Scientist: This target's only tryptophan sits in a loop beside a helical surface rich in arginine and leucine. The protein is a bacterial DksA/TraR C4-type zinc finger domain-containing protein, and the binder is an antibody Fv.

Target: MKSINKKRERLAQECRDRLLALKSELINRVREQKKAFSTRPQLTGDEADQTFSIIEEQNLLISQERTQKLLLEIDGALERIVRGTFGICEETEEFIEADRLRLIPWTRLSIEGAEIRDARKKFYAK

Starting Fv: VH: QVQLVQSGAEVKKPGASVKLSCKASGFTDTFSFISWVRQAPGQGLEWMGEILPIYGTPNYAQKFQGRVTITADTSTSTAYMELSSLRSEDTAVYYCARAPIIIVSSPSSGIFWYIDSWGQGTLVTVSS VL: DIQMTQSPSSLSASVGDKVTITCHASQGISNNLAWYQQKPGKAPKPLIYAASSLQSGVPSRFSGGGSGADYTLTISSLQPEDFATYYCQQYWIFPWTFGQGTKVEIK

The predicted pose of the binder on its target:
């Protein structure tokens, strides 16, 4: 952990608590969605019923894709807290705005850093 | 405040395609979805599809699968929706909308995502 | 798809009245529900998220409630600017479906 002042450390601890709470909520969300899917009334017998069931499974997977991508971001942010690099913009190497971290605790970029990365994409766009 | 500015009204013949744009500030550095929602005259809201611009992978409502293509260009902060094989039933106002992921810590913790910002809408008229 | 059914489809009320709109989901949605207000010729405006959380800048006369599959939007004292159509939307299971809308008219 790289500590410049105690305000930075307090913010990181605040964000850690939020990230852990959010992770718990997302895991519970996945569990609840699977439970609801497993106990849903099932139609059996013909091809139309089986096609409908396949679509429902795809919809569940899409629903969970949002959650799983966010879980990856949260785990990355928690790891950065452990390593002491949390809240440092990957593009500018300066501190990420505190208000931005409170809204998006998994962010890797300050507002300025995001603009720089976008400008770099334009220059090297595929 | 996120501002969503959409392209202008379109008049199309049946069988044609339309491609609408939606310029949004800041969507490249957030975990925000850009959704497309339409509203036929005198009718309710109909969710069409979404994209998460940083990942570039869209998801479509089944009704529009095969006719809709949603893309994003993070370098211009612009999302696009193309609807092909237009029919008179596709006459509607088309909205883009931003759905961020918001963390609620009080009164109880939770996550949600919902549309927090809407574009002004683009009228697409499909007529013979 | 989760079907969202609003009741009533329309209503007329006087300024100062308490107005309640219901939204029924075809299955439980675990408070993953939002409410929007739309005035004629305008884009929708967010009101409520997470079933009961008020969007910033929305007057406190608006409140949301319910759980499971059944949710409510309440306007405690109707104002002239509340003439609009109200929509619920679920964000529990893809696709993120809307209710058909409830039109509120001022007498």
């Amino acid at each position: 952990m790289k500590s410049i002042n105690k305000k930075r450390e307090r913010l990181a601890q605040e964000c850690r608590d939020r990230l852990l709470a959010l992770k718990s909520e997302l895991i519970n969300r996945v569990r609840e969605q699977k439970k609801a899917f497993s106990t849903r009334p099932q139609l059996t017998g013909d091809e139309a019923d089986q096609t409908f069931s396949i679509i429902e499974e795809q919809n569940l997977l899409i629903s969970q894709e949002r959650t799983q991508k966010l879980l990856l971001e949260i785990d990355g942010a928690l790891e950065r807290i452990v390593r002491g690099t949390f809240g440092i913009c990957e593009e500018t190497e300066e501190f990420i705005e505190a208000d931005r971290l409170r809204l998006i605790p998994w962010t890797r970029l300050s507002i300025e850093g995001a603009e720089i990365r976008d400008a770099r994409k334009k220059f090297y766009a595929k | 405040q996120v501002q969503l500015v959409q392209s202008g009204a379109e008049v199309k013949k049946p069988g044609a395609s339309v491609k609408l744009s939606c310029k949004a500030s800041g969507f490249t550095d957030t975990f925000s979805f850009i959704s497309w929602v339409r509203q036929a005259p005198g009718q309710g809201l109909e969710w069409m599809g979404e994209i998460l611009p940083i990942y570039g992978t869209p998801n479509y409502a089944q009704k529009f699968q095969g006719r809709v293509t949603i893309t994003a260009d993070t370098s211009t902060s612009t999302a696009y929706m193309e609807l092909s094989s237009l029919r008179s039933e596709d006459t509607a106002v088309y909205y883009c909308a931003r759905a961020p992921i918001i963390i609620v810590s009080s009164p109880s913790s939770g996550i949600f995502w919902y549309i927090d910002s809407w574009g002004q809408g683009t009228l697409v008229t499909v007529s013979s | 798809d989760i079907q969202m059914t609003q009741s009533p489809s329309s209503l007329s009320a006087s300024v100062g009245d308490k107005v309640t709109i219901t939204c029924h989901a075809s299955q439980g949605i675990s408070n993953n529900l939002a409410w929007y207000q739309q005035k004629p010729g305008k884009a929708p405006k967010p009101l409520i998220y997470a079933a009961s959380s008020l969007q910033s800048g929305v007057p406190s006369r608006f409140s949301g409630g319910g759980s499971g599959a059944d949710y409510t939007l309440t306007i405690s004292s109707l104002q002239p600017e509340d003439f609009a159509t109200y929509y619920c939307q679920q964000y529990w299971i893809f696709p993120w479906t809307f209710g058909q809308g409830t039109k509120v008219e001022i007498k």

Colleague: Every structure and binding outcome here is computed, with nothing measured. Numbering runs sequentially along each chain. HC and LC mark the antibody's heavy- and light-chain residues, and unmarked residues are the target's.

Scientist: Should I expect HC Thr30Trp, HC Ile101Phe and LC Trp92His to boost binding?

Colleague: No, expect a decline. The smaller histidine in LC CDR3 keeps Glu32 and Gln33 but loses Arg29. HC Trp30 trades Ile104 for Ala114, and HC Phe101 still meets Leu70 and Trp106. Nearby, HC Phe31 leaves Lys69 and Leu70, so the added bulk may disturb the fit.

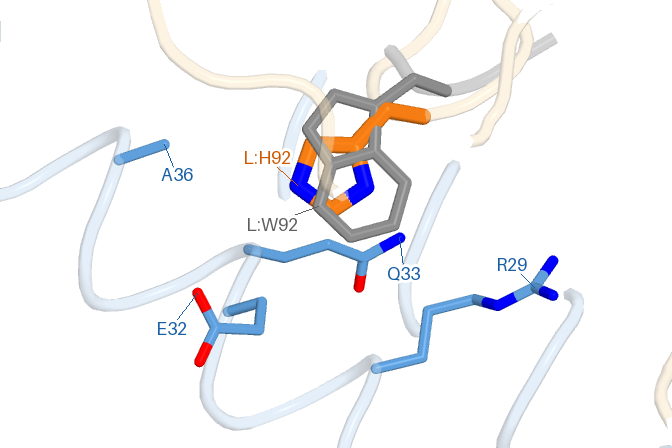
LC Trp92His near Arg29, Glu32 and Gln33, with the old side chain gray, the new one orange and target residues blue. In every panel, a dashed line is a polar contact in that particular model; the text counts only contacts that most of the models share.

Scientist: If the binder carried HC Thr28Ala and LC Phe94Leu, would binding get stronger?

Colleague: No, it is predicted to weaken. HC Thr28 only grazes Asp118, and alanine makes no lasting contact. In LC CDR3, leucine keeps Ile62 and the backbone hydrogen bond to Ser63 but loses the target's Asn59. The ring probably covers this helix better.

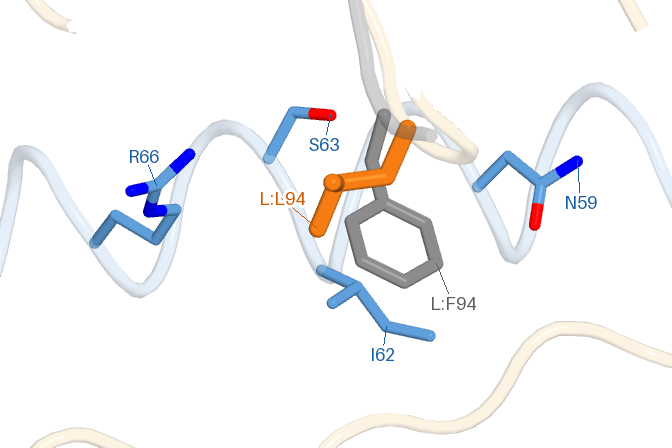
LC Phe94Leu beside target Asn59, Ile62, Ser63 and Arg66.

Scientist: Suppose HC Ser108Gly and LC Tyr91Asn were present. Would this be a poorer binder?

Colleague: No, the prediction is a better one, and this mutant becomes the parent. HC position 108, in CDR3, has no stable contact either way, and LC position 91 keeps its backbone hydrogen bond to Arg29. HC Phe112 now rests against that arginine, perhaps because the loops settle differently.

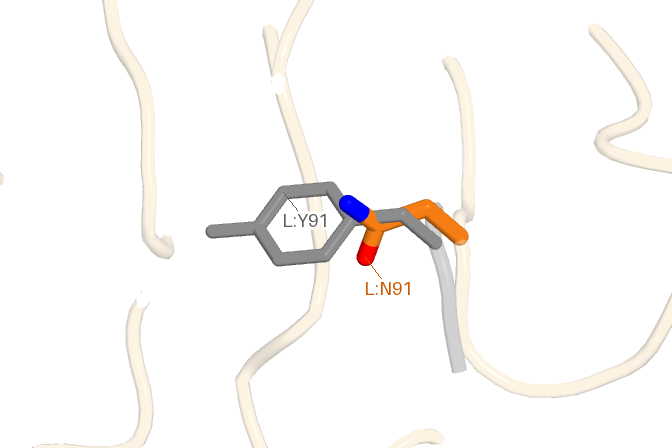
LC Tyr91Asn, with no target residue close enough to draw.

Scientist: Should HC Phe33Tyr, HC Thr57Glu and LC Asn32Asp be avoided?

Colleague: Not necessarily; they are predicted to be neutral together, so the parent stays. HC Tyr33 still lies against Arg66, and LC Asp32 turns a hydrogen bond with Arg29 into a salt bridge. But HC Glu57, in CDR2, lands near the like-charged Glu65, and HC Phe112 leaves Arg29. Gains and losses may cancel.

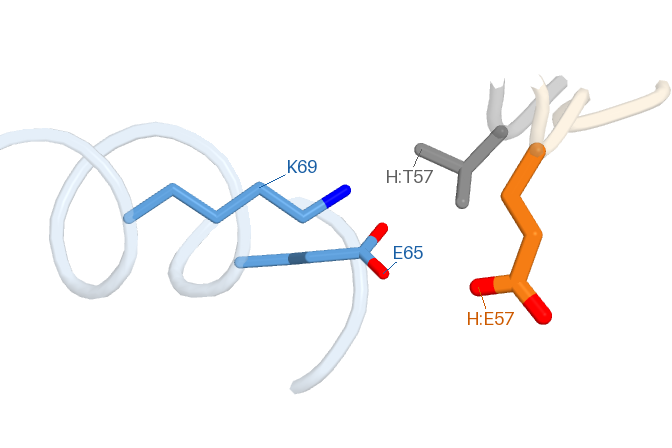
HC Thr57Glu near Glu65 and Lys69.

Scientist: Are HC Ser105Thr and LC Asn91Tyr likely to strengthen binding?

Colleague: No, they are probably neutral. HC position 105 stays off the target, and the restored tyrosine makes the same backbone bond to Arg29. That cautions against crediting the earlier gain to LC Asn91 alone.

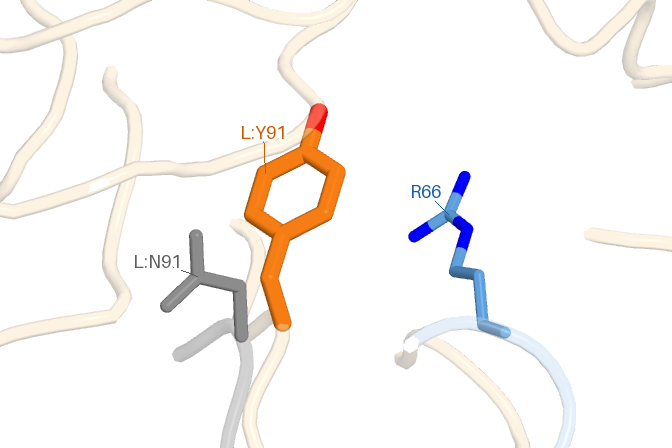
LC Asn91Tyr with Arg66.

Scientist: So if I introduce HC Thr28Asp, HC Phe31Tyr and HC Glu50Ser, does binding go down?

Colleague: Yes, predicted binding drops sharply, and no reliable pose emerges. In the parent, HC Thr28 is free, HC Phe31 lies against Leu70, Glu73 and Trp106, and HC Glu50 forms a salt bridge with Arg66. Serine cannot balance that charge, which is a plausible but unisolated cause.

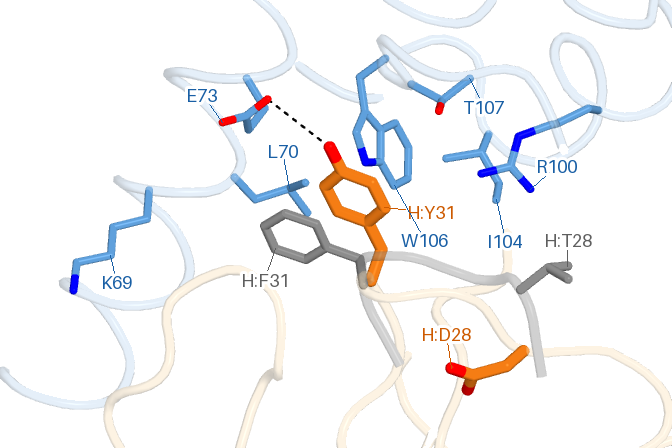
HC Phe31Tyr and HC Thr28Asp near Leu70, Glu73, Ile104 and Trp106.

Scientist: Should I expect a boost from HC Phe33Pro and HC Phe112Met?

Colleague: No, expect much the same binding. Proline in HC CDR1 still meets Arg66, while methionine in HC CDR3 only brushes Arg29, where phenylalanine sits firmly. Neither ring appears essential.

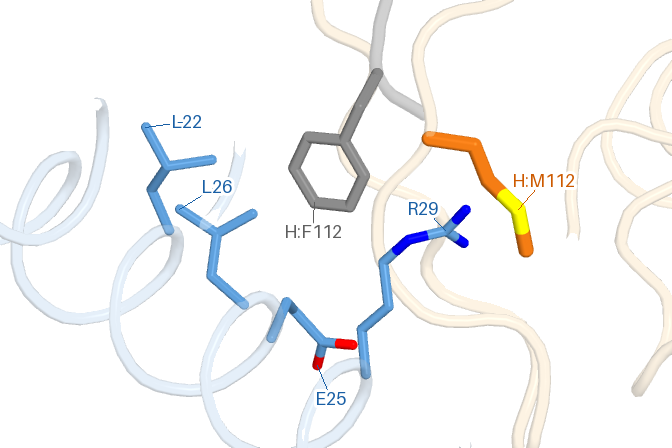
HC Phe112Met near Leu22, Glu25, Leu26 and Arg29.

Scientist: With HC Phe33Asp and HC Asn59Leu, would binding get stronger?

Colleague: No, the modelled binding weakens. Aspartate forms a salt bridge with Arg66, and leucine, in HC CDR2, adds the target's Asn59 to its Ile62 contact. However, the pose shifts, taking HC Ile101 off Leu70 and HC Trp113 off Arg66. The new contacts apparently don't repay the lost packing.

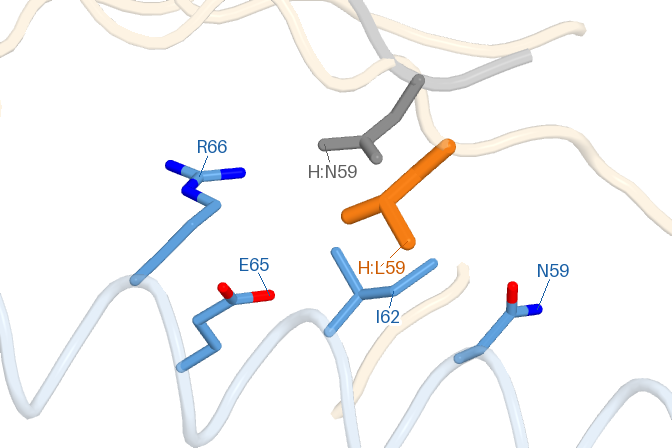
HC Asn59Leu beside target Asn59, Ile62, Glu65 and Arg66.

Scientist: Suppose it had HC Phe31Tyr and HC Pro107Leu. Would it bind more poorly?

Colleague: No, it should be about as good as before. Tyrosine keeps Glu73 and Trp106 but gives up Leu70 as the pose shifts, and HC position 107 stays clear of the target. Since tyrosine is tolerated here, its earlier partners, HC Thr28Asp and HC Glu50Ser, look more suspect.

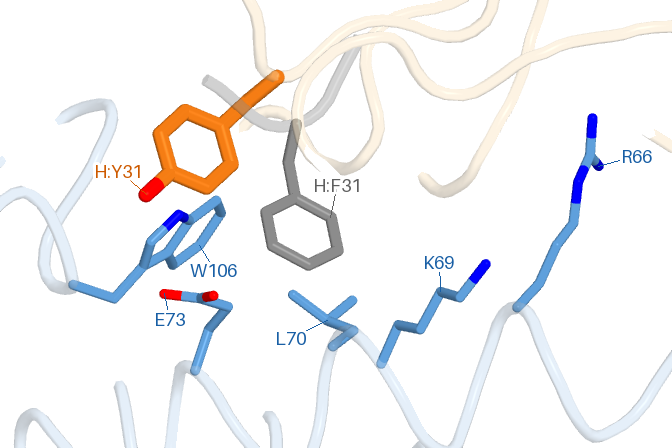
HC Phe31Tyr near Leu70, Glu73 and Trp106.

Scientist: Should I avoid HC Asn59Phe and HC Trp113Tyr?

Colleague: Yes, predicted binding falls steeply. Phenylalanine reaches beyond Ile62 to Glu65 and Arg66. In HC CDR3, tyrosine keeps Arg66 but swaps Leu70 for Arg29, and HC Phe112 loses that arginine. Reduced hydrophobic cover on Leu70 may contribute, as may bulk at HC position 59, where leucine also accompanies a decline.

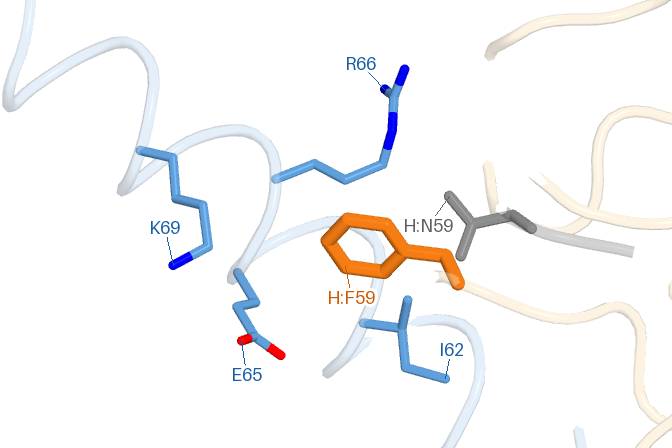
HC Asn59Phe near Ile62, Glu65, Arg66 and Lys69.

Scientist: Are HC Gly108Lys, HC Gly110Ala and LC Phe94Arg likely to strengthen binding?

Colleague: No, they probably weaken it greatly, and the complex cannot be placed with confidence. The glycines have little target contact, though they may let HC CDR3 bend. LC Phe94 covers the target's Asn59 and Ile62, and arginine would put positive charge on that uncharged patch near Arg66.

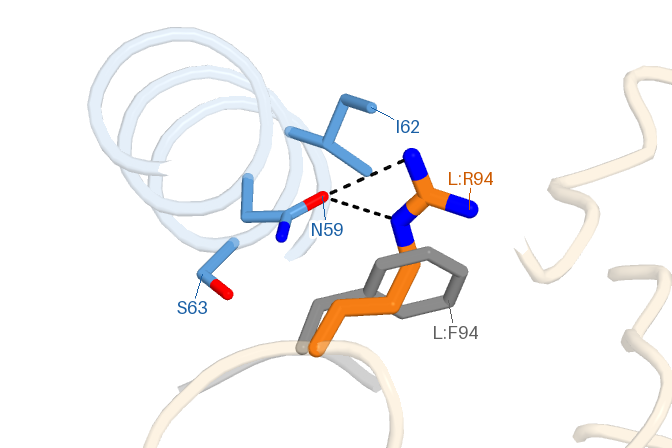
LC Phe94Arg beside target Asn59, Ile62 and Ser63.

Scientist: If I introduce HC Phe33Arg, HC Ile103Val and HC Phe112Leu, does binding go down?

Colleague: Yes, a large drop is predicted, with a shifted pose. HC Arg33 leaves Arg66 and merely skims Leu103, which suggests charge repulsion. HC position 103 moves from the edge of Arg18 onto Leu70, HC Leu112 loses Arg29, and HC Phe31 comes off Leu70 and Glu73.

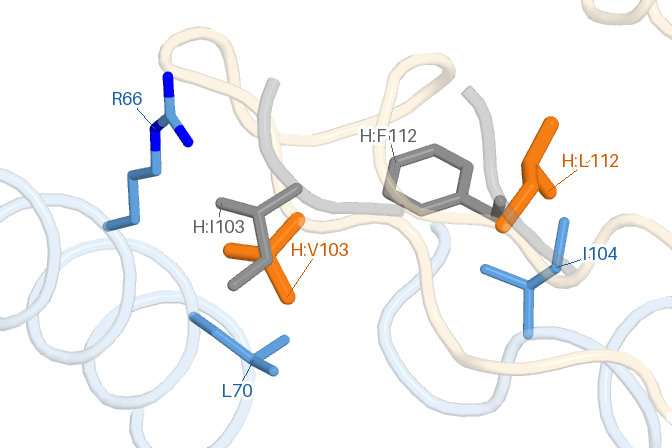
HC Phe112Leu and HC Ile103Val with Arg66, Leu70 and Ile104, the old binder laid onto the new pose.

Scientist: Should I expect HC Asp29Gly, HC Phe33Arg and HC Phe112Leu to boost binding?

Colleague: No, expect a steep decline, without a dependable pose. HC Asp29 only grazes Ile104 in the parent. The other changes recur from the previous mutant, and I suspect the arginine facing Arg66 more, since methionine is tolerated at HC position 112.

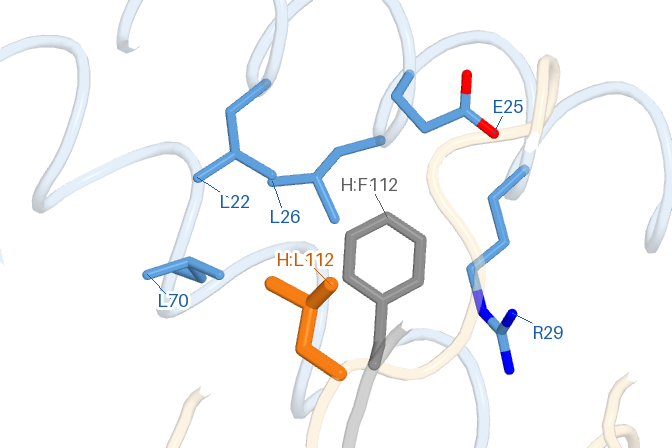
HC Phe112Leu near Leu22, Leu26 and Arg29, the mutant laid onto the parent's pose.

Scientist: If the binder carried HC Ile54Gln, HC Ile101Pro and LC Asn91Thr, would binding get stronger?

Colleague: Yes, it is predicted to, and this becomes the parent. HC position 54 stays off the target, HC Pro101 keeps Trp106 but releases Leu70, and LC Thr91 loses the bond to Arg29. Meanwhile, HC Asp29 gains hydrogen bonds to Thr107 and the Arg108 backbone, despite nearing Glu73. Proline may stiffen HC CDR3 helpfully, but no single change can take the credit.

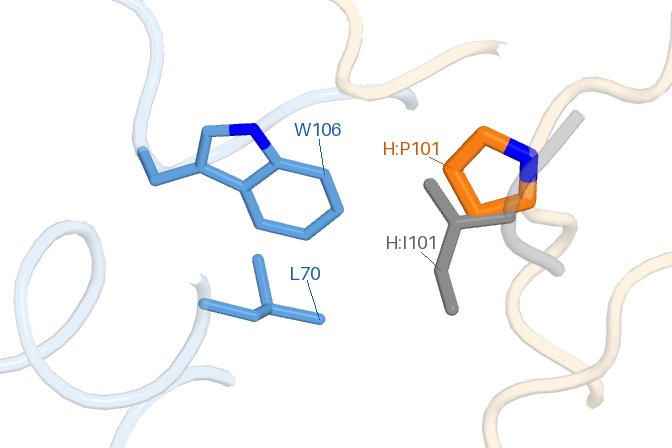
HC Ile101Pro beside Leu70 and Trp106.

Scientist: Suppose HC Ser109His and LC Trp92Tyr were present. Would it be a poorer binder?

Colleague: No, it is computed to be about as good, so neither is kept. Histidine leans on Arg18 and Ala21, where serine only skims the helix. Tyrosine loses Glu32 but keeps Gln33 and, unlike the earlier histidine there, Arg29. LC Asn32 loses its bond to that arginine, perhaps offsetting any gain.

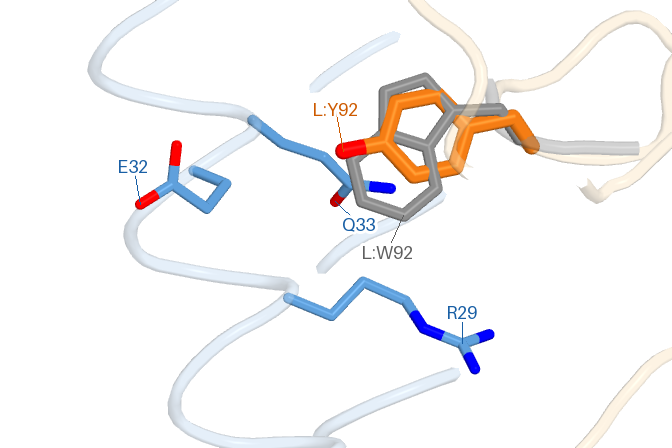
LC Trp92Tyr beside Arg29, Glu32 and Gln33.

Scientist: Should HC Tyr55His and HC Gly56Asn be avoided?

Colleague: Yes, predicted binding drops. In HC CDR2, tyrosine lies along Lys69 and hydrogen-bonds to Glu73. The shorter histidine hardly reaches the lysine and loses the bond. HC position 56 stays off the target, though replacing glycine could strain the loop.

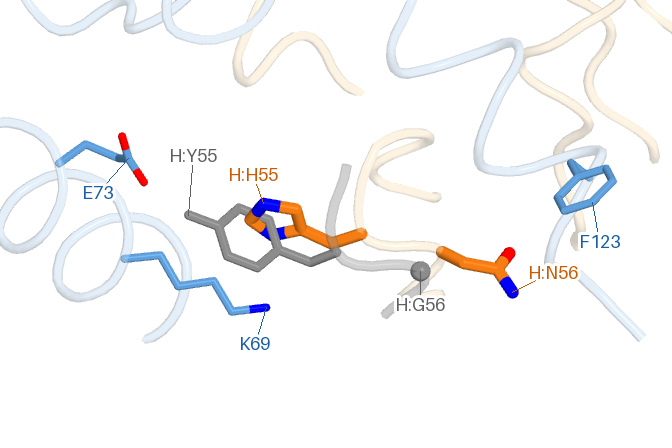
HC Tyr55His and HC Gly56Asn near Lys69, Glu73 and Phe123.

Scientist: Are HC Asp29Asn, HC Phe33Lys and LC Phe94Leu likely to strengthen binding?

Colleague: No, they probably weaken it severely, and no trustworthy pose forms. Asparagine could alter the bonds to Thr107 and Arg108, lysine puts positive charge opposite Arg66, and leucine removes a ring covering the target's Asn59, Ile62 and Arg66. Any of them could contribute.

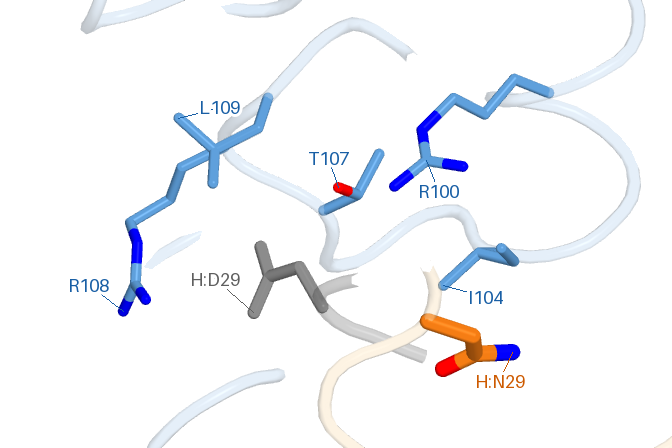
HC Asp29Asn near Thr107, Arg108 and Leu109, the mutant laid onto the parent's pose.

Scientist: Which design comes out best overall?

Colleague: The current parent, which differs from the start by HC Ile54Gln, HC Ile101Pro, HC Ser108Gly and LC Tyr91Thr. Its predicted binding is far better than the start's, with a confidently modelled interface.

Its sequence: VH: QVQLVQSGAEVKKPGASVKLSCKASGFTDTFSFISWVRQAPGQGLEWMGEILPQYGTPNYAQKFQGRVTITADTSTSTAYMELSSLRSEDTAVYYCARAPPIIVSSPGSGIFWYIDSWGQGTLVTVSS VL: DIQMTQSPSSLSASVGDKVTITCHASQGISNNLAWYQQKPGKAPKPLIYAASSLQSGVPSRFSGGGSGADYTLTISSLQPEDFATYYCQQTWIFPWTFGQGTKVEIK

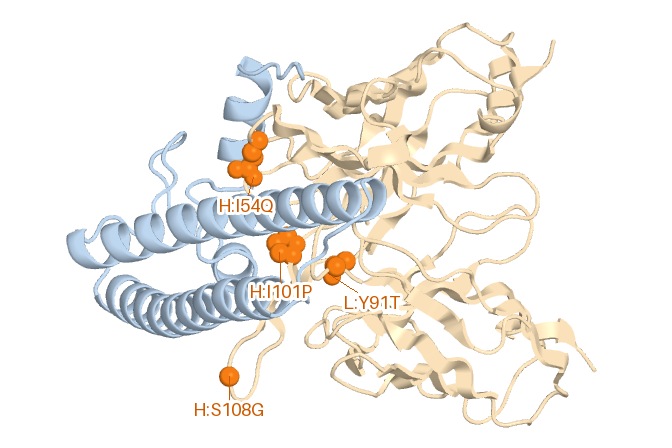
The whole final complex, with the target pale blue, the binder pale orange and side chains differing from the start as orange spheres.

Scientist: So what does this target want from a binder?

Colleague: The predictions favor hydrophobic cover over Trp106, Leu70, Leu22 and Leu26, supplied by HC Phe31, HC Pro101, HC Ile103, HC Ile111 and HC Trp113. They favor an aromatic at HC position 31, tryptophan or tyrosine at LC position 92 against Arg29 and Gln33, and phenylalanine at LC position 94 over Ile62. Around these, they favor HC Tyr55 reaching Glu73, HC Asp29 bonding to the target's loop, and acidic HC Glu50 with an uncharged HC position 33 facing Arg66.

They disfavor charge at HC position 33, especially positive charge, as well as bulky hydrophobics at HC position 59 and replacing LC Phe94. These remain inferences, because every mutant combines changes.